# Interface variants of a minibinder against a TfoX N-terminal domain-containing protein

The target is a TfoX N-terminal domain-containing protein.

Target sequence: MSMPRPDEEMKQFFAAVMPSDPHIHIRPMFGNLAGFINGNMFVGLYGQQIFIRLPEDERSRLVEQEGASLFSPMPGKPMKEYVTLPEQWRETPDTITTWIEQSLQWVSAMPEKIPAKKKPSTKKSKDV

Starting binder sequence: SWLDNLSPKQEIQVILFIGWLRAKIRQTADAYKAGEIDDEDVQQDLDFEAEEAKDFVDGIKASQ

Here is the predicted structure of the unmutated complex.
């Protein structure tokens, strides 16, 4: 089983289409990149695919009408609540940003799952 | 047990899922060892995998 990895050009593109909200936390995940809001994943980069988390009606609309696909890193098992954005939207990157913002807004309303990354290890004498 | 009732197609699905899970665990471990992620990130990865595994098992059971 091999997992894709994004090249540097794709990582730069992903960074460029991300909203500027300072509460978004992007980190490495499974050899790719994932973005979190309040501990909930909402966006990611999987090889050459940008995927987002959306409610069922929005996902169905994108898949049926806009050329999106279900996000299935494991063939035959789509991940719940996720959709892969159409590859052709790289020609209109503002469209990608708009839909990432839609996902951000929806997922931001979910209960906080995990606190923001704890502060850097500024340990007092306990460990010395 | 649900493992006792697998069709031949479902056996293949389970094997593929285990391979997929192993690949993700390796990536998490390597990233941690390289200092790219911290303890909280590791826990978040593992929690995500646990949810995916539960969904996979539920899907297999529903189709039996």
């Amino acid at each position: 089983m091999s997992m894709p990895r994004p090249d540097e050009e794709m990582k730069q593109f992903f960074a460029a289409v991300m909203p500027s909200d300072p509460h978004i936390h992007i980190r490495p995940m499974f050899g790719n990149l994932a973005g979190f809001i309040n501990g909930n994943m909402f966006v990611g980069l999987y090889g050459q695919q940008i995927f987002i988390r959306l409610p069922e009606d929005e996902r169905s609309r994108l898949v049926e009408q806009e050329g999106a696909s279900l996000f299935s890193p494991m063939p035959g098992k789509p991940m719940k609540e996720y959709v892969t954005l159409p590859e052709q939207w790289r020609e209109t990157p503002d469209t990608i940003t708009t839909w990432i913002e839609q996902s951000l807004q929806w997922v931001s309303a979910m209960p906080e799952k995990i606190p923001a990354k704890k502060k850097p290890s500024t340990k007092k004498s306990k460990d010395v | 047990s649900w493992l006792d009732n697998l069709s031949p197609k479902q056996e293949i699905q389970v094997i593929l899922f285990i391979g997929w899970l192993r690949a993700k665990i390796r990536q998490t471990a390597d990233a941690y060892k390289a200092g790219e992620i911290d303890d909280e990130d590791v826990q978040q990865d593992l929690d995500f995998e646990a949810e995916e595994a539960k969904d996979f098992v539920d899907g297999i059971k529903a189709s039996q």

All structures and binding outcomes described here are computed predictions, not measurements.

## Helix 2 and the preceding loop

The first variant changes binder Glu40 to Arg and Glu49 to Arg, in helix 2, where they touch target Lys118 and Phe30, respectively. Predicted affinity stands far below that of the starting design, which remains the template. The variant cannot be placed reliably on the target. Replacing two negative charges with positive ones may be costly against a basic surface, though the swaps cannot be judged separately.

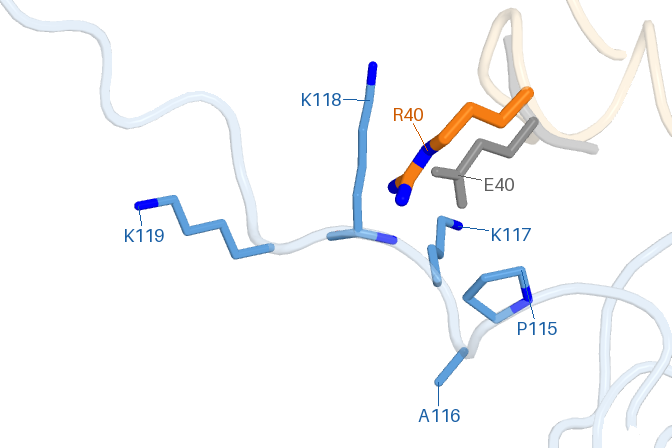
Glu40 to Arg, overlaid on the starting pose, with the old side chain gray, the new one orange and target Pro115 through Lys119 blue. Throughout, dashed lines are the polar contacts of just the one model drawn; the description keeps to bonds found in a majority of the models.

Binder Glu52 to Ala shortens a helix 2 residue that only grazes target Met79. The predicted binding verdict is favorable, and this variant becomes the template. Ala52 rests against Met79, and binder Gln13 and Asp45 gain contact with target Lys77 and Met29, respectively, while some contacts elsewhere lapse. A small nonpolar group probably suits the methionine better than a carboxylate does.

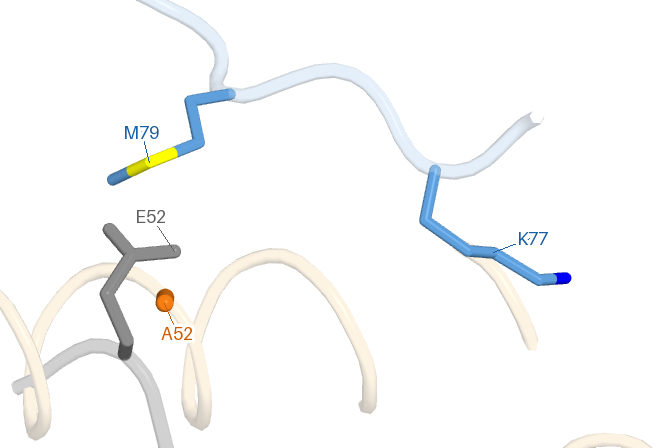
Glu52 to Ala, with target Lys77 and Met79.

Further along helix 2, binder Phe56 to Glu is paired with Ile60 to Glu. Phe56 lies against target Lys77, while Ile60 has no lasting target contact. The variant is predicted to bind far less strongly than the template. No dependable bound arrangement emerges, perhaps because losing two hydrophobic side chains disturbs the interface or the binder's own packing.

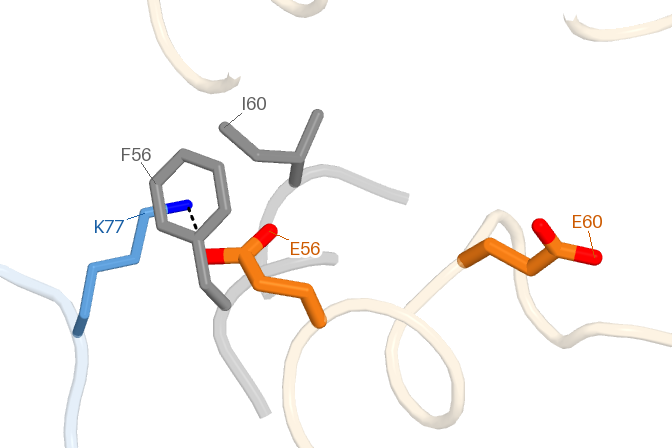
Phe56 to Glu and Ile60 to Glu, with target Lys77.

Binder Glu36 to Asp shortens a loop residue that brushes target Pro28. In a word, the predicted effect is neutral, and the swap is not kept. Asp36 makes no persistent target contact, although binder Phe48 gains one with target Phe71. Side-chain length seems to matter little at this margin.

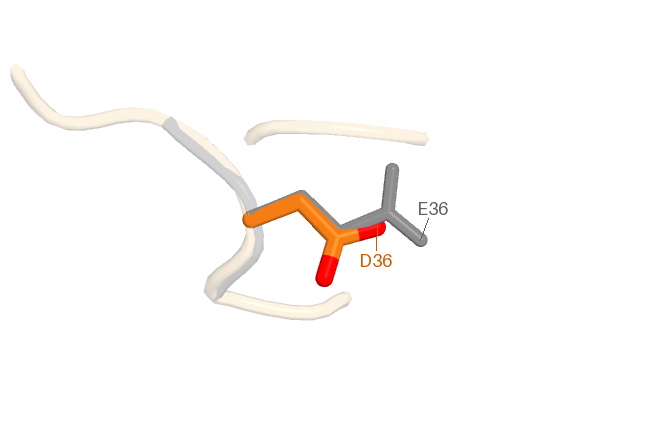
Glu36 to Asp, with no target residue near enough to show.

## Aromatic contacts on both helices

Binder Phe48 to Ile replaces a helix 2 ring lying among target Met29, Phe30, Met41 and Met79. In the modelled complex, this is a strongly affinity-reducing change. Ile48 touches target Phe30 and Phe36 but none of the methionines. The shorter, β-branched side chain probably cannot fill their hydrophobic pocket.

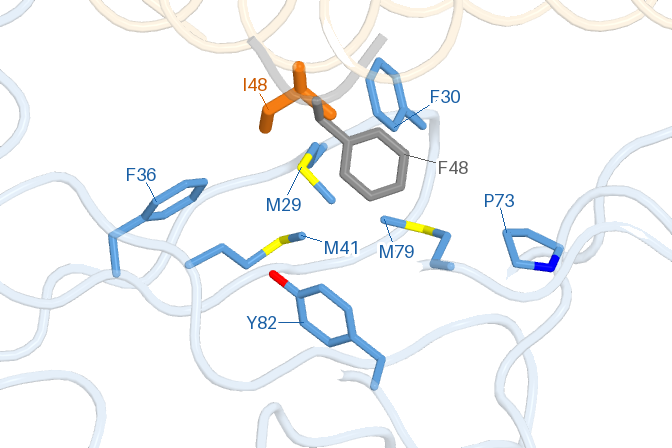
Phe48 to Ile, with target Met29, Phe30, Phe36, Met41 and Met79.

The next variant combines binder Trp20 to Phe, in helix 1, with Asp55 to Glu, in helix 2. Trp20 touches target Pro73 and Met74, and Asp55 hydrogen-bonds to the backbone of target Lys80. The pair is expected to give a looser binder than the template. Phe20 keeps those partners and adds target Met1 and Met3. Glu55 still touches Lys80 but loses the hydrogen bond, and binder Glu51 loses its own to target Tyr82. These losses may explain the result, but neither swap is isolated.

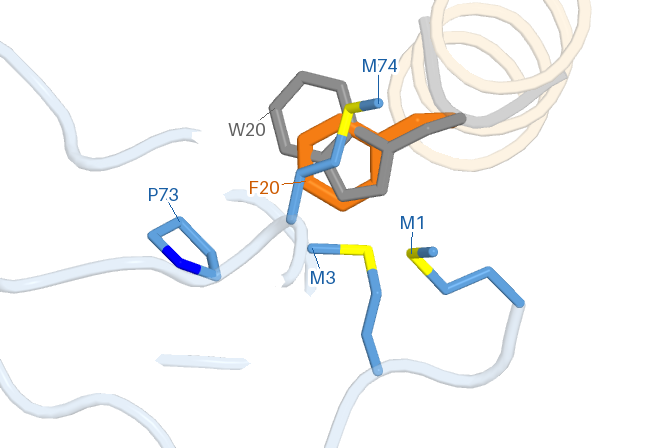
Trp20 to Phe, with target Met1, Met3, Pro73 and Met74.

Binder Phe56 to Tyr adds a hydroxyl to the ring beside target Lys77. Computed affinity falls far below the template's. Tyr56 still lies against Lys77, so the contacts do not explain the drop. One possibility is that the hydroxyl sheds water without finding a partner.

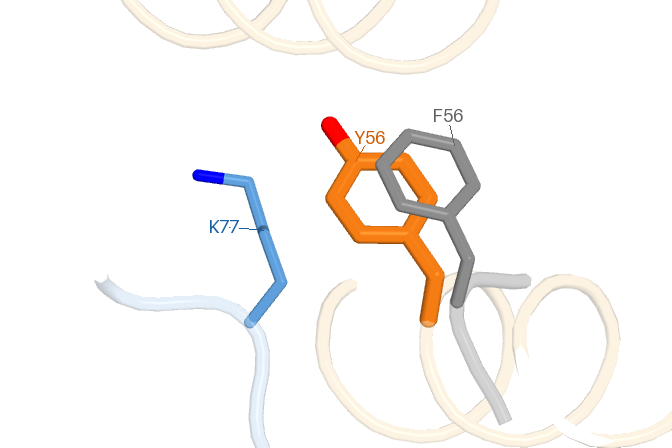
Phe56 to Tyr, with target Lys77.

Binder Trp20 to Leu removes the indole that meets target Pro73 and Met74. The verdict on predicted binding is strongly unfavorable. The complex can no longer be modelled with confidence. Proline and methionine both pack well on aromatic faces, which leucine lacks, and this may account for the loss.

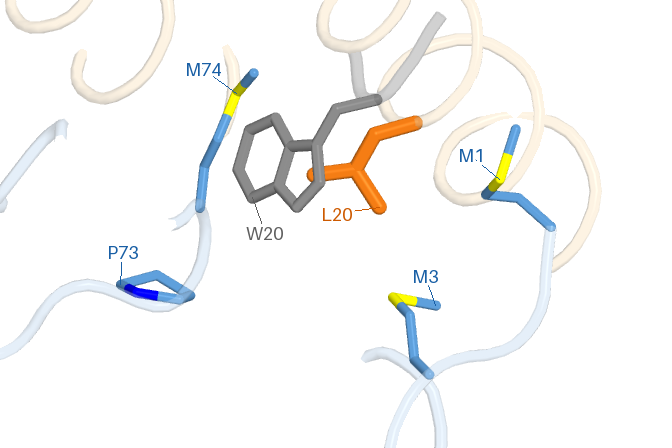
Trp20 to Leu, with target Met1, Met3, Pro73 and Met74.

## The methionine pocket and its polar flanks

Binder Gln44 to Asn shortens a helix 2 amide that hydrogen-bonds to target Arg27 and touches target Phe36. The variant is predicted to bind more strongly than the template and replaces it. Asn44 keeps the Phe36 contact but gives up the hydrogen bond, and Arg27 trades a salt bridge with binder Asp45 for one with binder Asp38. Binder Gln27 now hydrogen-bonds to the backbone of target Phe30, and binder Ile37 meets target Pro28. The benefit probably comes from this resettling of the neighbors.

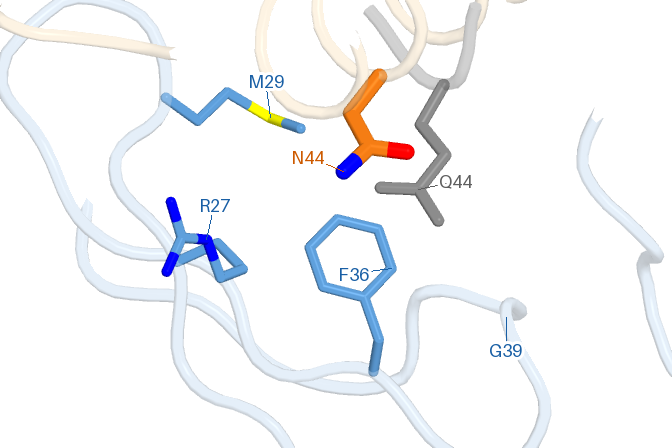
Gln44 to Asn, with target Arg27, Met29, Phe36 and Gly39.

Binder Asp55 to Trp replaces the acid that touches target Met79 and Lys80 and bonds to the latter's backbone. Put briefly, predicted binding is much worse. Trp55 touches both residues, but the hydrogen bond disappears, as does the salt bridge from binder Asp58 to Lys80. Added bulk apparently cannot replace these polar interactions.

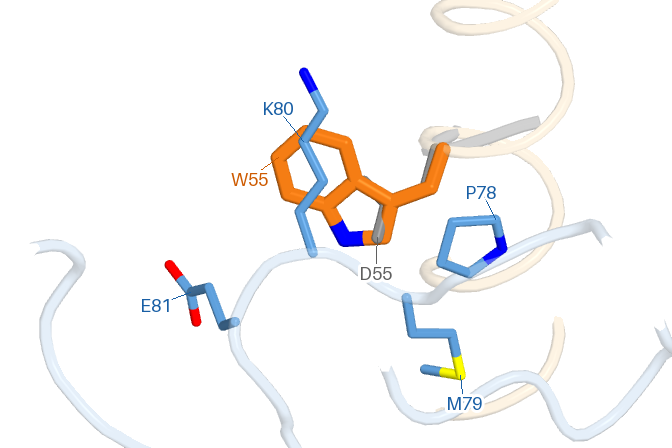
Asp55 to Trp, with target Pro78, Met79, Lys80 and Glu81.

Binder Phe48 to Leu alters the ring that now contacts target Met29, Phe30, Met41, Phe71, Pro73 and Met79. For the computed complex, the swap is affinity-reducing. Leu48 retains Phe30 and the methionines but misses Phe71 and Pro73. Leucine seems to fit this pocket more fully than isoleucine while still lacking the ring's reach.

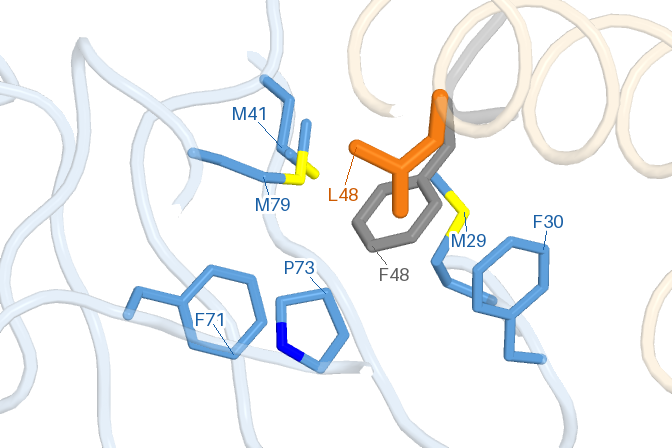
Phe48 to Leu, with target Met29, Phe30, Met41, Phe71, Pro73 and Met79.

## The periphery of the interface

Binder Ile25 to Val trims a helix 1 residue with no sustained target contact. The variant is expected to be neither tighter nor looser than the template, which is retained. Val25 also stays clear of the target, so the missing carbon probably contributes little.

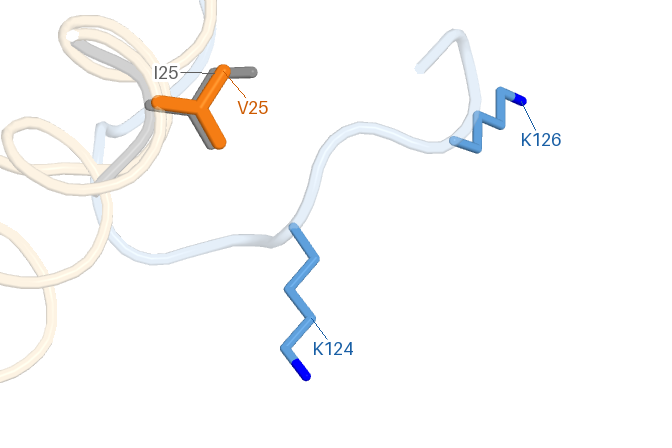
Ile25 to Val, with target Lys124 and Lys126.

Binder Asp58 to Glu lengthens a helix 2 acid that lies against target Lys80 and forms a salt bridge with it. Predicted affinity stands about level with the template's, and Asp58 stays. Glu58 loses the packing but preserves the salt bridge, suggesting that charge matters more than length here.

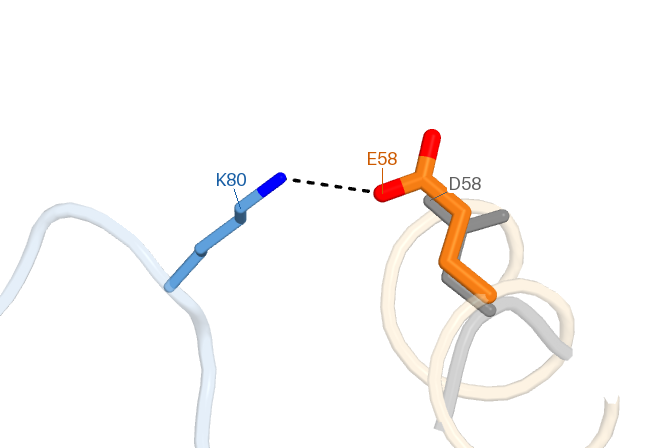
Asp58 to Glu, with target Lys80.

Binder Ile25 to Asp puts a charge where the isoleucine has no regular target partner. The computed binding verdict is neutral, and the template is unchanged. Asp25 finds no partner either, which likely explains the tolerance. Binder Asp55 loses contact with target Met79 at no evident cost.

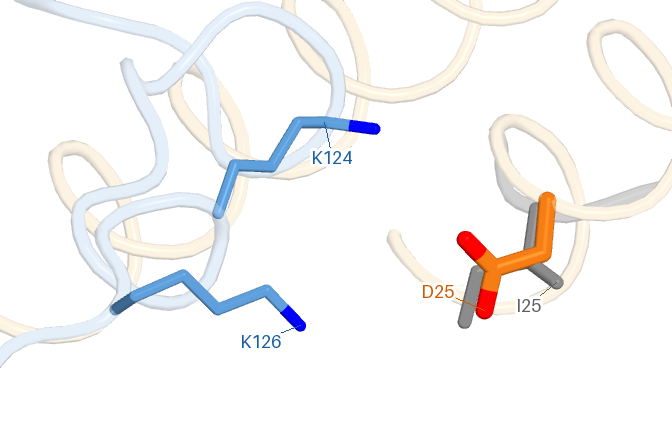
Ile25 to Asp, with target Lys124 and Lys126.

## Positions facing target Lys77, Phe30 and Met74

Binder Gln13 to Glu, in helix 1, accompanies Glu49 to Leu, in helix 2. The original residues touch target Lys77 and Phe30, respectively. The variant is modelled as binding more strongly and becomes the template. Glu13 keeps its contact with Lys77 and adds a salt bridge, while Leu49 offers Phe30 a nonpolar surface in place of a charge. Either swap, or both, could supply the gain.

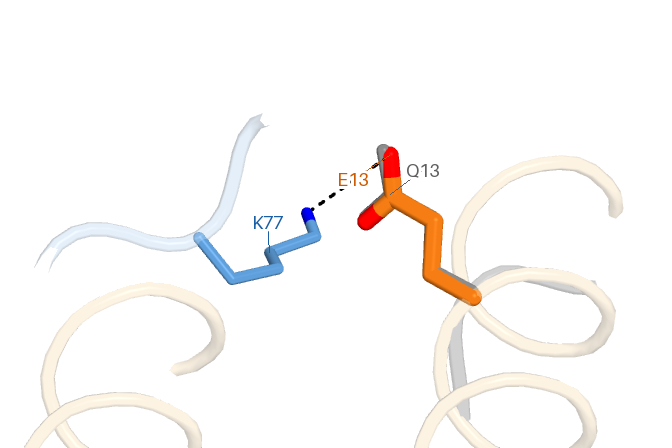
Gln13 to Glu, with target Lys77.

Binder Leu16 to Phe enlarges a helix 1 residue that only skims target Met74. In a word, the prediction is neutral, and Leu16 stays. Phe16 makes the same marginal contact, so its extra surface appears to go unused.

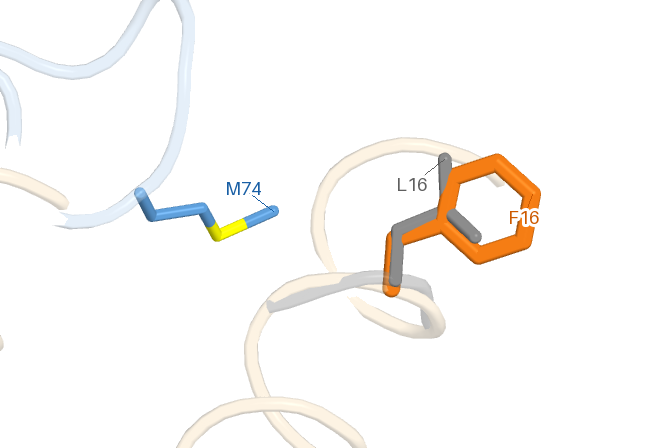
Leu16 to Phe, with target Met74.

Binder Ser7 to Thr, in a loop without lasting target contact, is combined with Leu16 to Glu, at the edge of target Met74. The pair is affinity-neutral in the model and is not carried forward. Thr7 remains unengaged and Glu16 scarcely reaches Met74, suggesting that both lie outside the main binding surface.

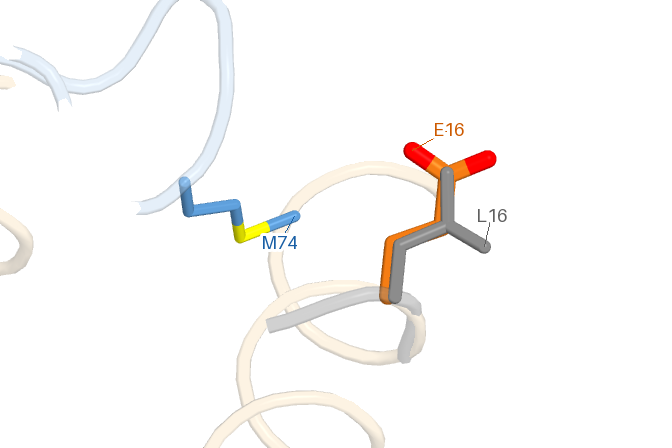
Leu16 to Glu, with target Met74.

Binder Leu49 to Phe introduces a ring where leucine meets target Phe30. The swap is predicted to make the binder looser than the template. Phe49 still touches Phe30, and binder Asp45 gains contact with target Met29 and a hydrogen bond to the Phe30 backbone. These contacts leave the decline unexplained, though the larger, rigid ring may fit less comfortably.

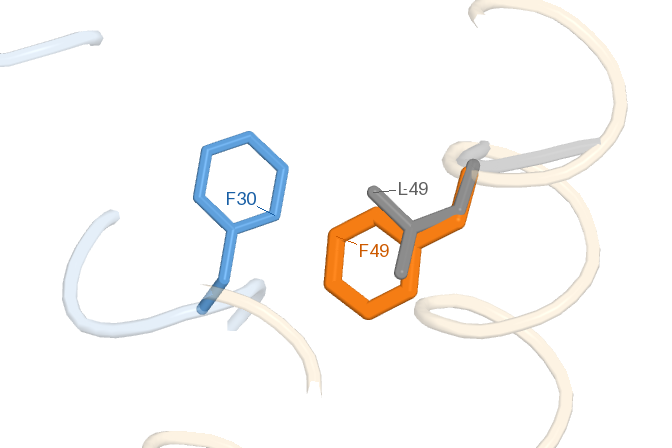
Leu49 to Phe, with target Phe30.

Binder Leu16 to Lys places a positive charge at the glancing contact with target Met74. Expected affinity is about level with the template's, and the swap is not adopted. Lys16 likewise hardly meets Met74, consistent with a position that tolerates aromatic, acidic and basic side chains.

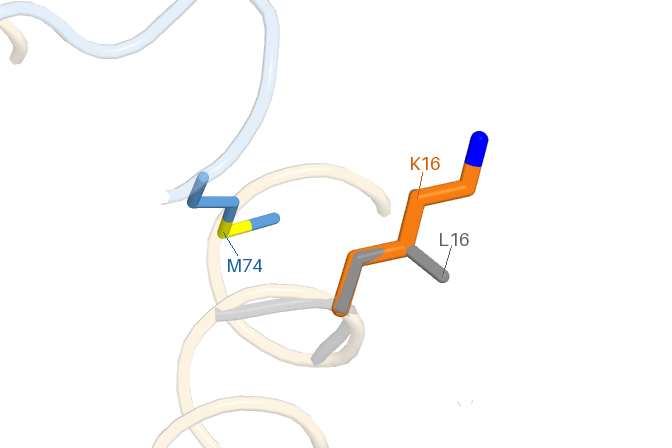
Leu16 to Lys, with target Met74.

## The interface as a whole

The best design of the series carries Gln13 to Glu, Gln44 to Asn, Glu49 to Leu and Glu52 to Ala. It is predicted to bind far better than the starting design, with a confidently modelled interface.

Final binder sequence: SWLDNLSPKQEIEVILFIGWLRAKIRQTADAYKAGEIDDEDVQNDLDFLAEAAKDFVDGIKASQ

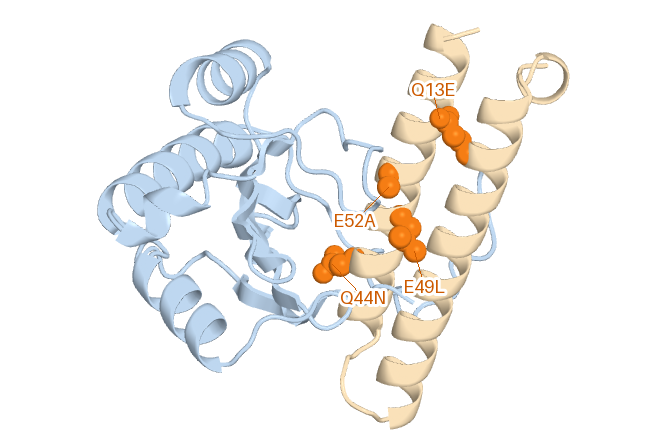
The final complex, with the target pale blue, the binder pale orange and the side chains that differ from the start as orange spheres.

The predictions favor an aromatic framework on the binder: Phe48 in the target's methionine-rich pocket, Trp20 against target Pro73 and Met74, and Phe56 along target Lys77. Beside these, they favor modest nonpolar side chains, with Ala52 facing target Met79 and Leu49 facing target Phe30.

Around this center, they favor short polar residues at binder Asn44 and Asp55, the latter bonded to the backbone of target Lys80. Binder acids complement the target's basic residues: Glu13 pairs with Lys77, Asp38 and Asp41 with Arg27, Asp47 with Lys113, and Asp58 with Lys80. The advantage of Glu13 and Leu49 over the starting residues is seen only jointly. Binder positions 7, 16, 25, 36 and 58 tolerate the swaps tried.

The predictions argue against Leu at binder position 20, Ile or Leu at 48, Phe at 49, Trp at 55 and Tyr at 56. They also disfavor the pairs Arg40 with Arg49, Glu56 with Glu60, and Phe20 with Glu55.